Target, a MaoC/PaaZ C-terminal domain-containing protein from Micromonospora: MTAGLRTPSQAVLPTLPPSRLGLTPIEVRSVDDRVWFNVEVPADLPLLAGHFPGLPIVPGVCLIDVVQRVVTATVTDAHASRLSHINRCRFRSPVWPGDRLDYELTLARDERGLNCHAVVRGPGGSVAEIRLRYEEDE

Starting minibinder: NNLSDEELAAFFISYGVKSAEFEFGDKKVTIKLEDDGDKYKVRIYVNGEEVFEEDVDKDDEDKFAPIFRFLFSQ

Computed backbone of the complex, before any changes:
């Protein structure tokens, strides 16, 4: 298996626990070490009702959670066992309910694990850069 | 309300994240979790200066709410 990449959309969608953060990747496709997908943020995302007073923006952890779920669905070998670091994660603009987000992931394996660099774009341009590091449990 | 603030704040713990680093414009926020048996020692740094340190029981998600609030109030 090359670096564990495959089309994960069928593995991620309706089988995810309902206690997740409410964002679902769609139209997932992968070629070699790259993965693309979209997220349509629900217009009525309930978890935001009490999160920030009067400001219904999507928390950054929701954007990271989607990446984590796609990576775990596409990386099945023993070398990428769990998320150990979130490195230099940058949030450039807010995300609102109803936004459509475009994700592009680049995966790179080294001797000790896997790195994922995700770029997230929304209606107004750049939203976030998310860098995840996966390492084996000891 | 589908998720509590505690569930969102505990996200990093449930995935076993040891450190996280976020940039909000010119502000850099680093969160480090050190495993000390029954507890995590949670430290938050803003631009290199430690601004938060607390021991948190691994099953006490209420204590992660300050981390979450801090991350998203920036």
């Amino acid at each position: 298996m090359t670096a564990g990449l495959r089309t994960p959309s069928q593995a991620v969608l309706p089988t995810l626990p309902p206690s997740r953060l409410g964002l679902t990747p769609i139209e997932v496709r992968s070629v070699d070490d790259r993965v693309w997908f979209n997220v349509e943020v629900p217009a009525d995302l309930p978890l935001l009702a009490g999160h920030f007073p009067g400001l219904p923006i999507v928390p950054g952890v929701c954007l990271i959670d989607v990446v984590q779920r796609v990576v775990t669905a596409t990386v099945t070998d023993a070398h990428a066992s769990r998320l150990s670091h979130i490195n230099r994660c940058r949030f450039r603009s807010p995300v609102w309910p109803g936004d459509r987000l475009d994700y592009e992931l680049t995966l790179a394996r080294d001797e000790r694990g896997l790195n994922c660099h995700a770029v997230v774009r929304g209606p107004g341009g750049s939203v976030a850069e998310i860098r995840l590091r996966y390492e084996e449990d000891e | 309300n589908n998720l509590s603030d505690e569930e969102l704040a505990a996200f990093f713990i449930s995935y076993g994240v040891k450190s996280a680093e976020f940039e909000f414009g010119d502000k850099k926020v680093t969160i480090k979790l050190e495993d000390d048996g029954d507890k995590y020692k949670v430290r938050i740094y803003v631009n290199g200066e430690e601004v938060f340190e607390e021991d948190v029981d691994k099953d006490d998600e209420d204590k992660f709410a300050p981390i979450f609030r801090f991350l998203f109030s920036q």

All structures here were predicted, and each reported effect rests on a model's scoring of the interface, with nothing measured.

## Mutant 1

Phe11Tyr, Glu21Gln and Glu23Lys together reduced predicted binding. In the starting binder, Phe11 of the first helix lay against target Ile64 and Asp65, while Glu21 and Glu23 paired their backbone with the target strand spanning Ile86 to Phe91. Lys23 put a positive charge where glutamate had formed a salt bridge with target Arg90, a possible cost, but the mutant could not be placed reliably enough to tell.

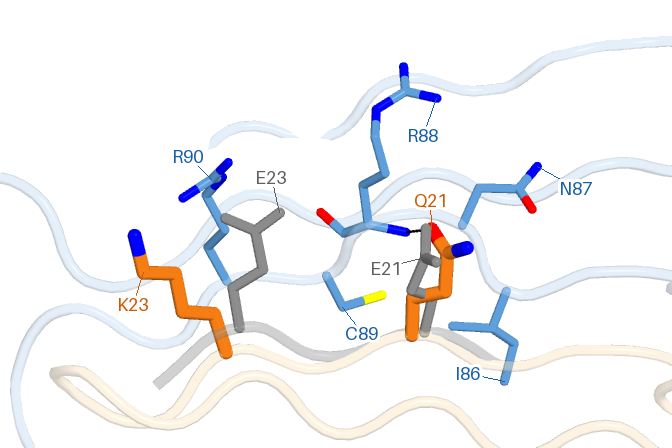
Glu21Gln and Glu23Lys beside target Ile86 to Arg90, with old side chains gray, new ones orange and target residues blue. Only one of the repeated predictions is pictured each time, with dashes for its possible hydrogen bonds; the text follows the consensus of the predictions, so the two can differ.

## Mutant 2

The Asn2Tyr, Leu3Met and Phe12Leu mutant was a far better predicted binder and became the incumbent. In the binder's N-terminal loop, Tyr2 grazed target His51, and Met3 lost leucine's contacts with target Leu21 and Leu47. Helix residue Leu12 only brushed target Ile86, where phenylalanine had covered Val61 and Ile86. The binder repositioned, bringing its Ser4 onto target Pro59 and its Glu7 onto target Leu21 and Leu47. This new seating may explain the gain, which no single substitution could claim.

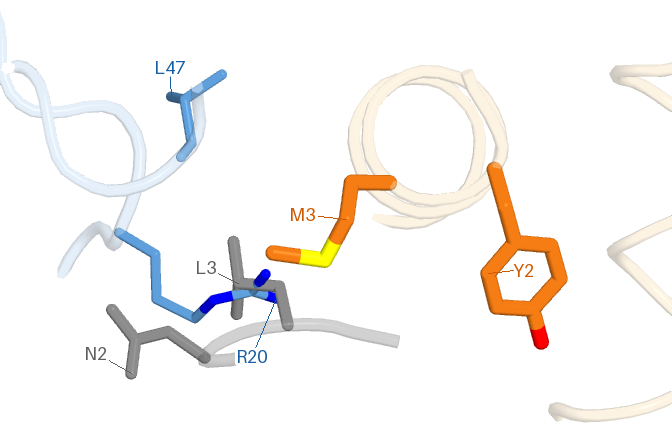
Leu3Met and Asn2Tyr near target Arg20 and Leu47, with the old binder overlaid on the new pose.

## Mutant 3

With Met3Pro and Phe22Leu, predicted binding was greatly reduced. Neither residue at position 3 held the target steadily. Phe22, on the binder's first strand, had spanned target Ile64, Ile86, Cys89 and Phe91, whereas leucine reached only Cys89, suggesting an underfilled hydrophobic patch. The binder's Ser4 and Glu7 contacts also disappeared.

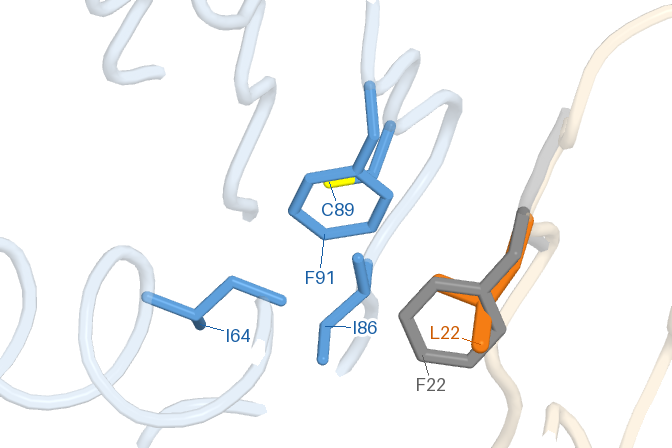
Phe22Leu with target Ile64, Ile86, Cys89 and Phe91.

## Mutant 4

Leu8Met, Tyr15Phe and Phe24His came out far behind in the prediction. On the binder helix, Met8 gained packing against target Pro59 and Val61, and Phe15 added Leu83 to its Gln68 contact. The smaller, more polar His24, however, scarcely met target Phe91. That weakened aromatic contact may have mattered, as may a changed pose without the Ser4 and Glu7 contacts.

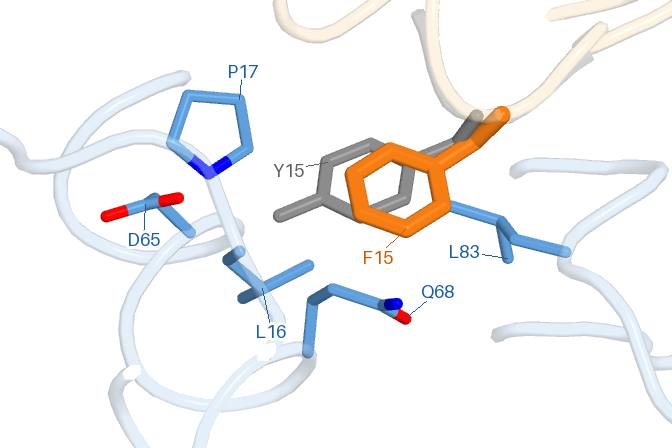
Tyr15Phe with target Leu16, Pro17, Asp65, Gln68 and Leu83.

## Mutant 5

The Val17Gln and Phe22Trp mutant was predicted to bind much more weakly. Val17, in the loop before the binder's first strand, had rested on target Leu83 and His85. Glutamine may have been too polar there, or tryptophan too bulky for Phe22's site, but no dependable pose emerged to test either idea.

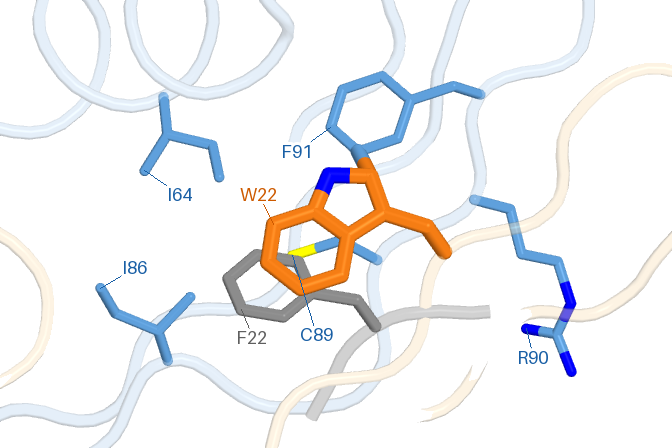
Phe22Trp with target Ile64, Ile86, Cys89, Arg90 and Phe91.

## Mutant 6

Asn1Thr, Tyr15Asp and Ser19Met gave a far poorer predicted binder. Thr1 just reached target Leu47. The short, charged Asp15 gave up tyrosine's packing on target Gln68, and Met19 lay on target His85 but lacked serine's backbone hydrogen bond to Ser84. As the pose moved, binder Gly16 and Lys18 lost bonds to target Arg82 and Glu138, suggesting that this end of the interface had loosened.

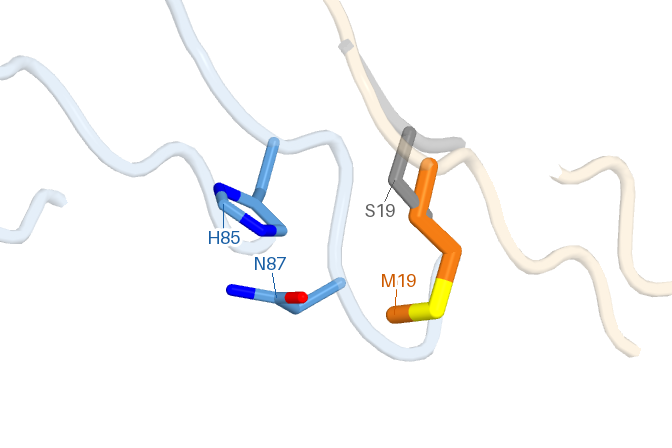
Ser19Met beside target His85 and Asn87.

## Mutant 7

Val17Tyr alone was far inferior by the score. The ring settled on target Ser84 and Ile86 instead of Leu83 and His85. The binder shifted, trading its Ser4 and Glu7 contacts for others near its N-terminus, so tyrosine was probably too large for the existing fit.

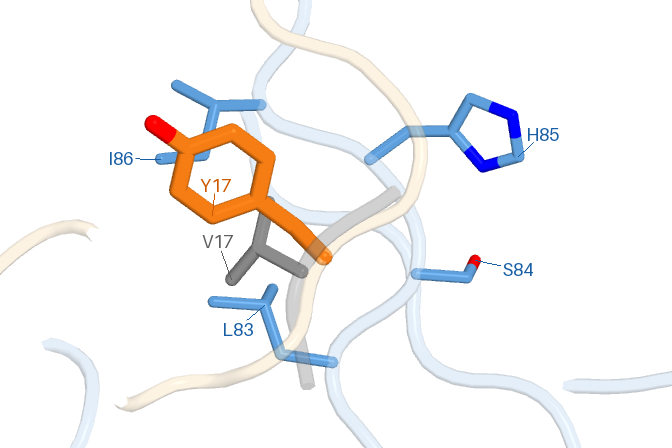
Val17Tyr along target Leu83 to Ile86.

## Mutant 8

Glu21Leu reduced predicted binding. Leucine kept the backbone bonds to target Ile86 and Cys89 and the packing on Arg88, so local contacts did not explain the drop. Farther away, binder Tyr15 and Glu23 gained polar contacts while Ser4 and Glu7 lost their packing.

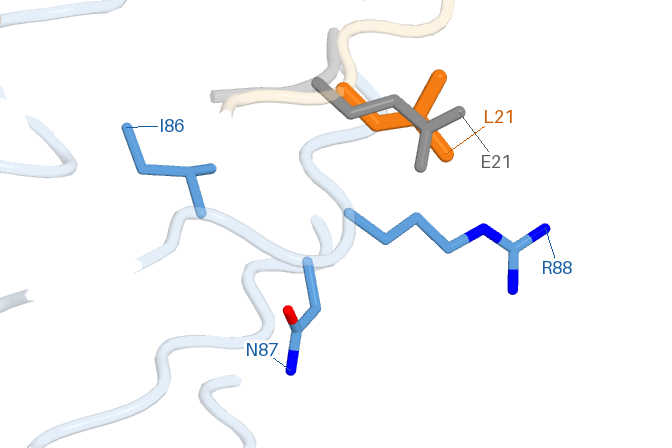
Glu21Leu beside target Ile86, Asn87 and Arg88.

## Mutant 9

Phe22Arg came out far behind in the prediction. Like leucine, arginine retained only target Cys89, and the binder's Ser4 and Glu7 contacts vanished again. A flexible, charged side chain seemed ill suited to this nonpolar patch.

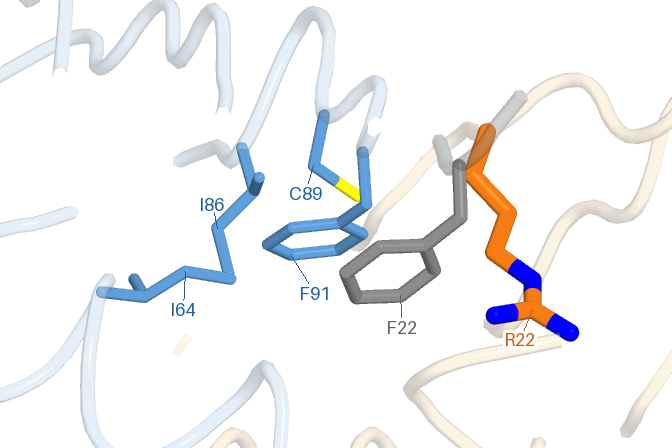
Phe22Arg with target Ile64, Ile86, Cys89 and Phe91.

## Mutant 10

The Ile13Val, Val17Ile and Glu34Val mutant was a poorer predicted binder. Binder positions 13 and 34 had no lasting target contact before or after. Ile17 kept target Leu83 but exchanged His85 for Ile86, and binder Ser19 lost its backbone bond to target Ser84. Even one extra carbon may have disturbed the loop, though the substitutions were not separated.

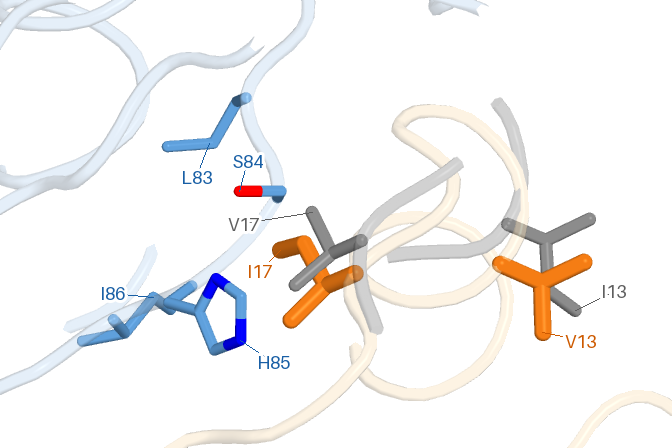
Val17Ile and Ile13Val with target Leu83 to Ile86.

## Mutant 11

Lys18Leu was predicted to bind much more weakly. This binder loop residue kept its backbone bond to target Ser84 but lost its packing on His85 and salt bridge with Glu138, and the Ser4 and Glu7 contacts went too. Lysine's reach and charge apparently outweighed any repulsion from nearby target Arg82.

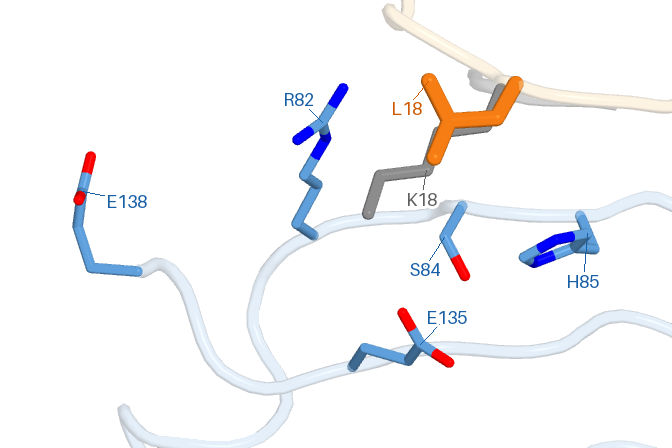
Lys18Leu with target Arg82, Ser84, His85, Glu135 and Glu138.

## Mutant 12

Leu71Ala improved predicted binding and was carried forward. Neither side chain, in the binder's second helix, made steady contact with the target. Binder Glu23 gained a salt bridge with target Arg88, and Ser19 lost its bond to target Ser84. The same exchange had occurred in mutant 10, so the benefit was presumably indirect and remained unexplained.

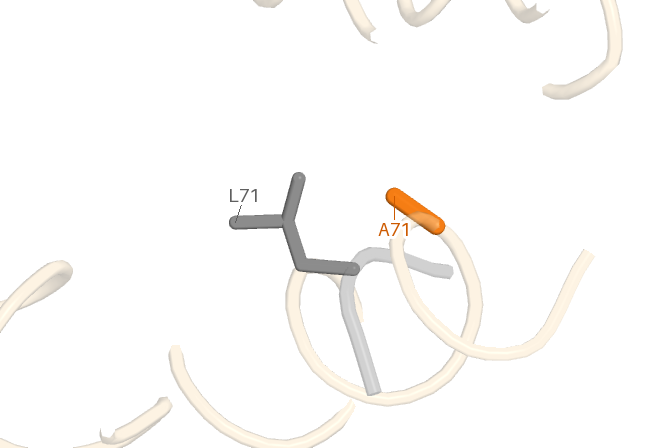
Leu71Ala, with no target residue close enough to draw.

## Mutant 13

Tyr2Leu, Ser4Leu and Phe22Tyr were together inferior by the score. In the incumbent, Tyr2 lay on target Ile57 and formed a backbone bond with Gly60, while Ser4 touched Pro59. Both leucines lost hold, and binder Met3 left target Gly60, Val61 and Phe91. Tyr22 kept only target Cys89, perhaps because its hydroxyl suited the nonpolar site poorly. Either region could have caused the decline.

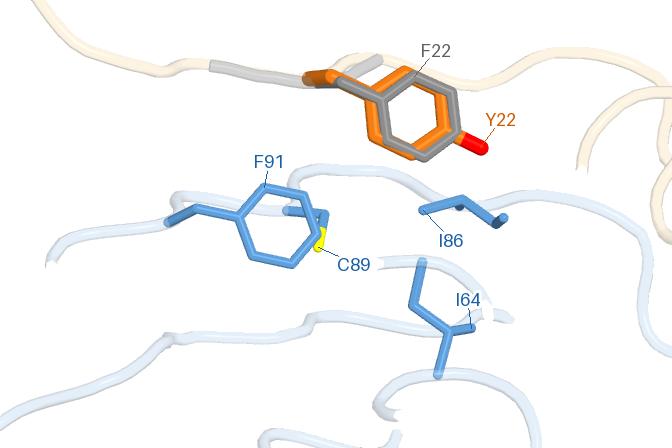
Phe22Tyr with target Ile64, Ile86, Cys89 and Phe91.

## Mutant 14

With Glu21Asp, Glu23Arg and Phe24Ile, predicted binding was essentially unchanged, and the incumbent stayed. Arg23 lost the salt bridge to target Arg88 and sat near the like-charged Arg90, while Ile24 hardly reached Phe91. The strand pairing survived, however, and Asp21 and Ser19 added backbone bonds to target Arg88 and Ser84, possibly compensating. A positive charge at 23 was thus tolerable in this setting.

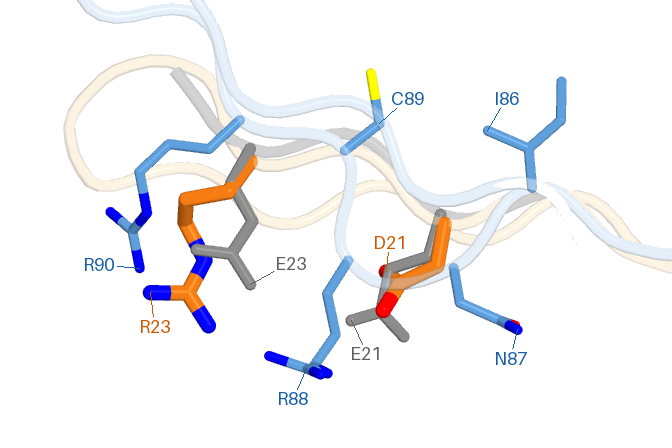
Glu23Arg and Glu21Asp along target Ile86 to Arg90.

## Mutant 15

Ser4Gly with Glu21Leu came out ahead in the prediction and became the incumbent. Gly4 only skimmed target Pro59 and Val61, but binder Met3 gained a backbone bond to Val61, and Glu7 swapped a salt bridge with target Arg20 for a hydrogen bond to His51. Binder Leu21 kept the strand pairing and lay against target Arg88. Glycine's flexibility may have let the N-terminal loop settle. Glu21Leu alone had fallen behind, but before Leu71Ala, so its contribution here was uncertain.

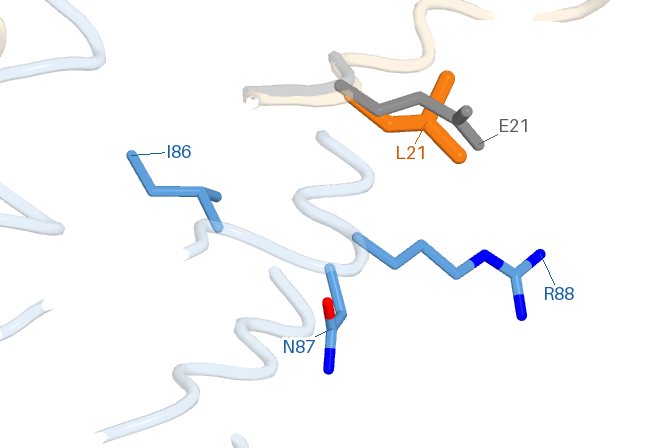
Glu21Leu next to target Ile86, Asn87 and Arg88.

## Mutant 16

Gly16Phe, Leu21Glu and Phe24Trp made a poorer predicted binder. Phe16 lost glycine's backbone hydrogen bond to target Arg82, and Trp24 made only slight contact with target Phe91. Glu21 added a backbone bond to target Arg88, and binder Lys18 and Glu23 gained salt bridges. The two bulky replacements may have cost more than these additions returned.

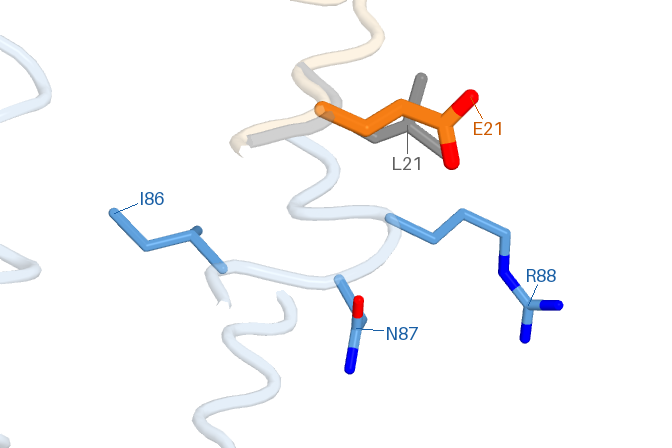
Leu21Glu next to target Ile86, Asn87 and Arg88.

## Final design

Mutant 15 was the best overall, with a confidently modelled interface and far better predicted binding than the start. It carried Asn2Tyr, Leu3Met, Ser4Gly, Phe12Leu, Glu21Leu and Leu71Ala.

Final sequence: NYMGDEELAAFLISYGVKSALFEFGDKKVTIKLEDDGDKYKVRIYVNGEEVFEEDVDKDDEDKFAPIFRFAFSQ

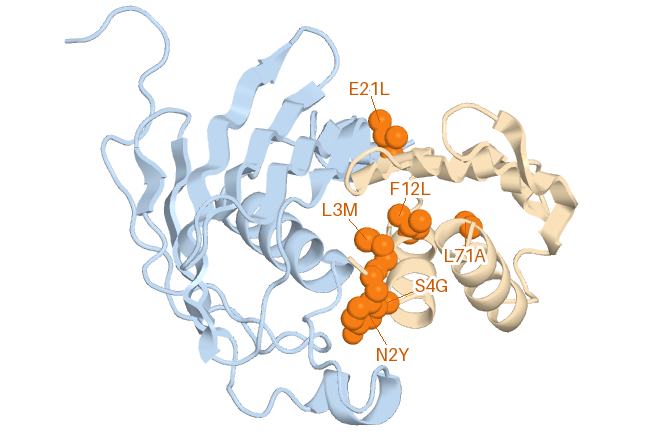
The final complex, with the target pale blue, the binder pale orange and side chains differing from the start as orange spheres.

## What the target wants

The predictions favored backbone pairing of binder residues 18 to 23 with the target strand from Ser84 to Phe91. Along this stretch they preferred phenylalanine at 22, against target Ile86 and Cys89, and lysine at 18, with a compact valine just before it at 17. Positions 21 and 23 were more permissive, while Phe24 met target Phe91 more fully than any replacement.

Binder Phe11 and Tyr15 supplied aromatic cover for the target helix around Val61 to Gln68. At the N-terminus, the favored design placed Tyr2 on target Phe52 and Ile57 and Met3 on Gly60, Val61 and Phe91, followed by a flexible Gly4, with Glu7 reaching target Leu21 and His51.

The clearest things to avoid, by these predictions, were a large ring at 17, loss of lysine at 18 and arginine at 22. Other replacements at 17 and 22, aspartate at 15 and bulk at 16 also fared poorly, though only in combinations.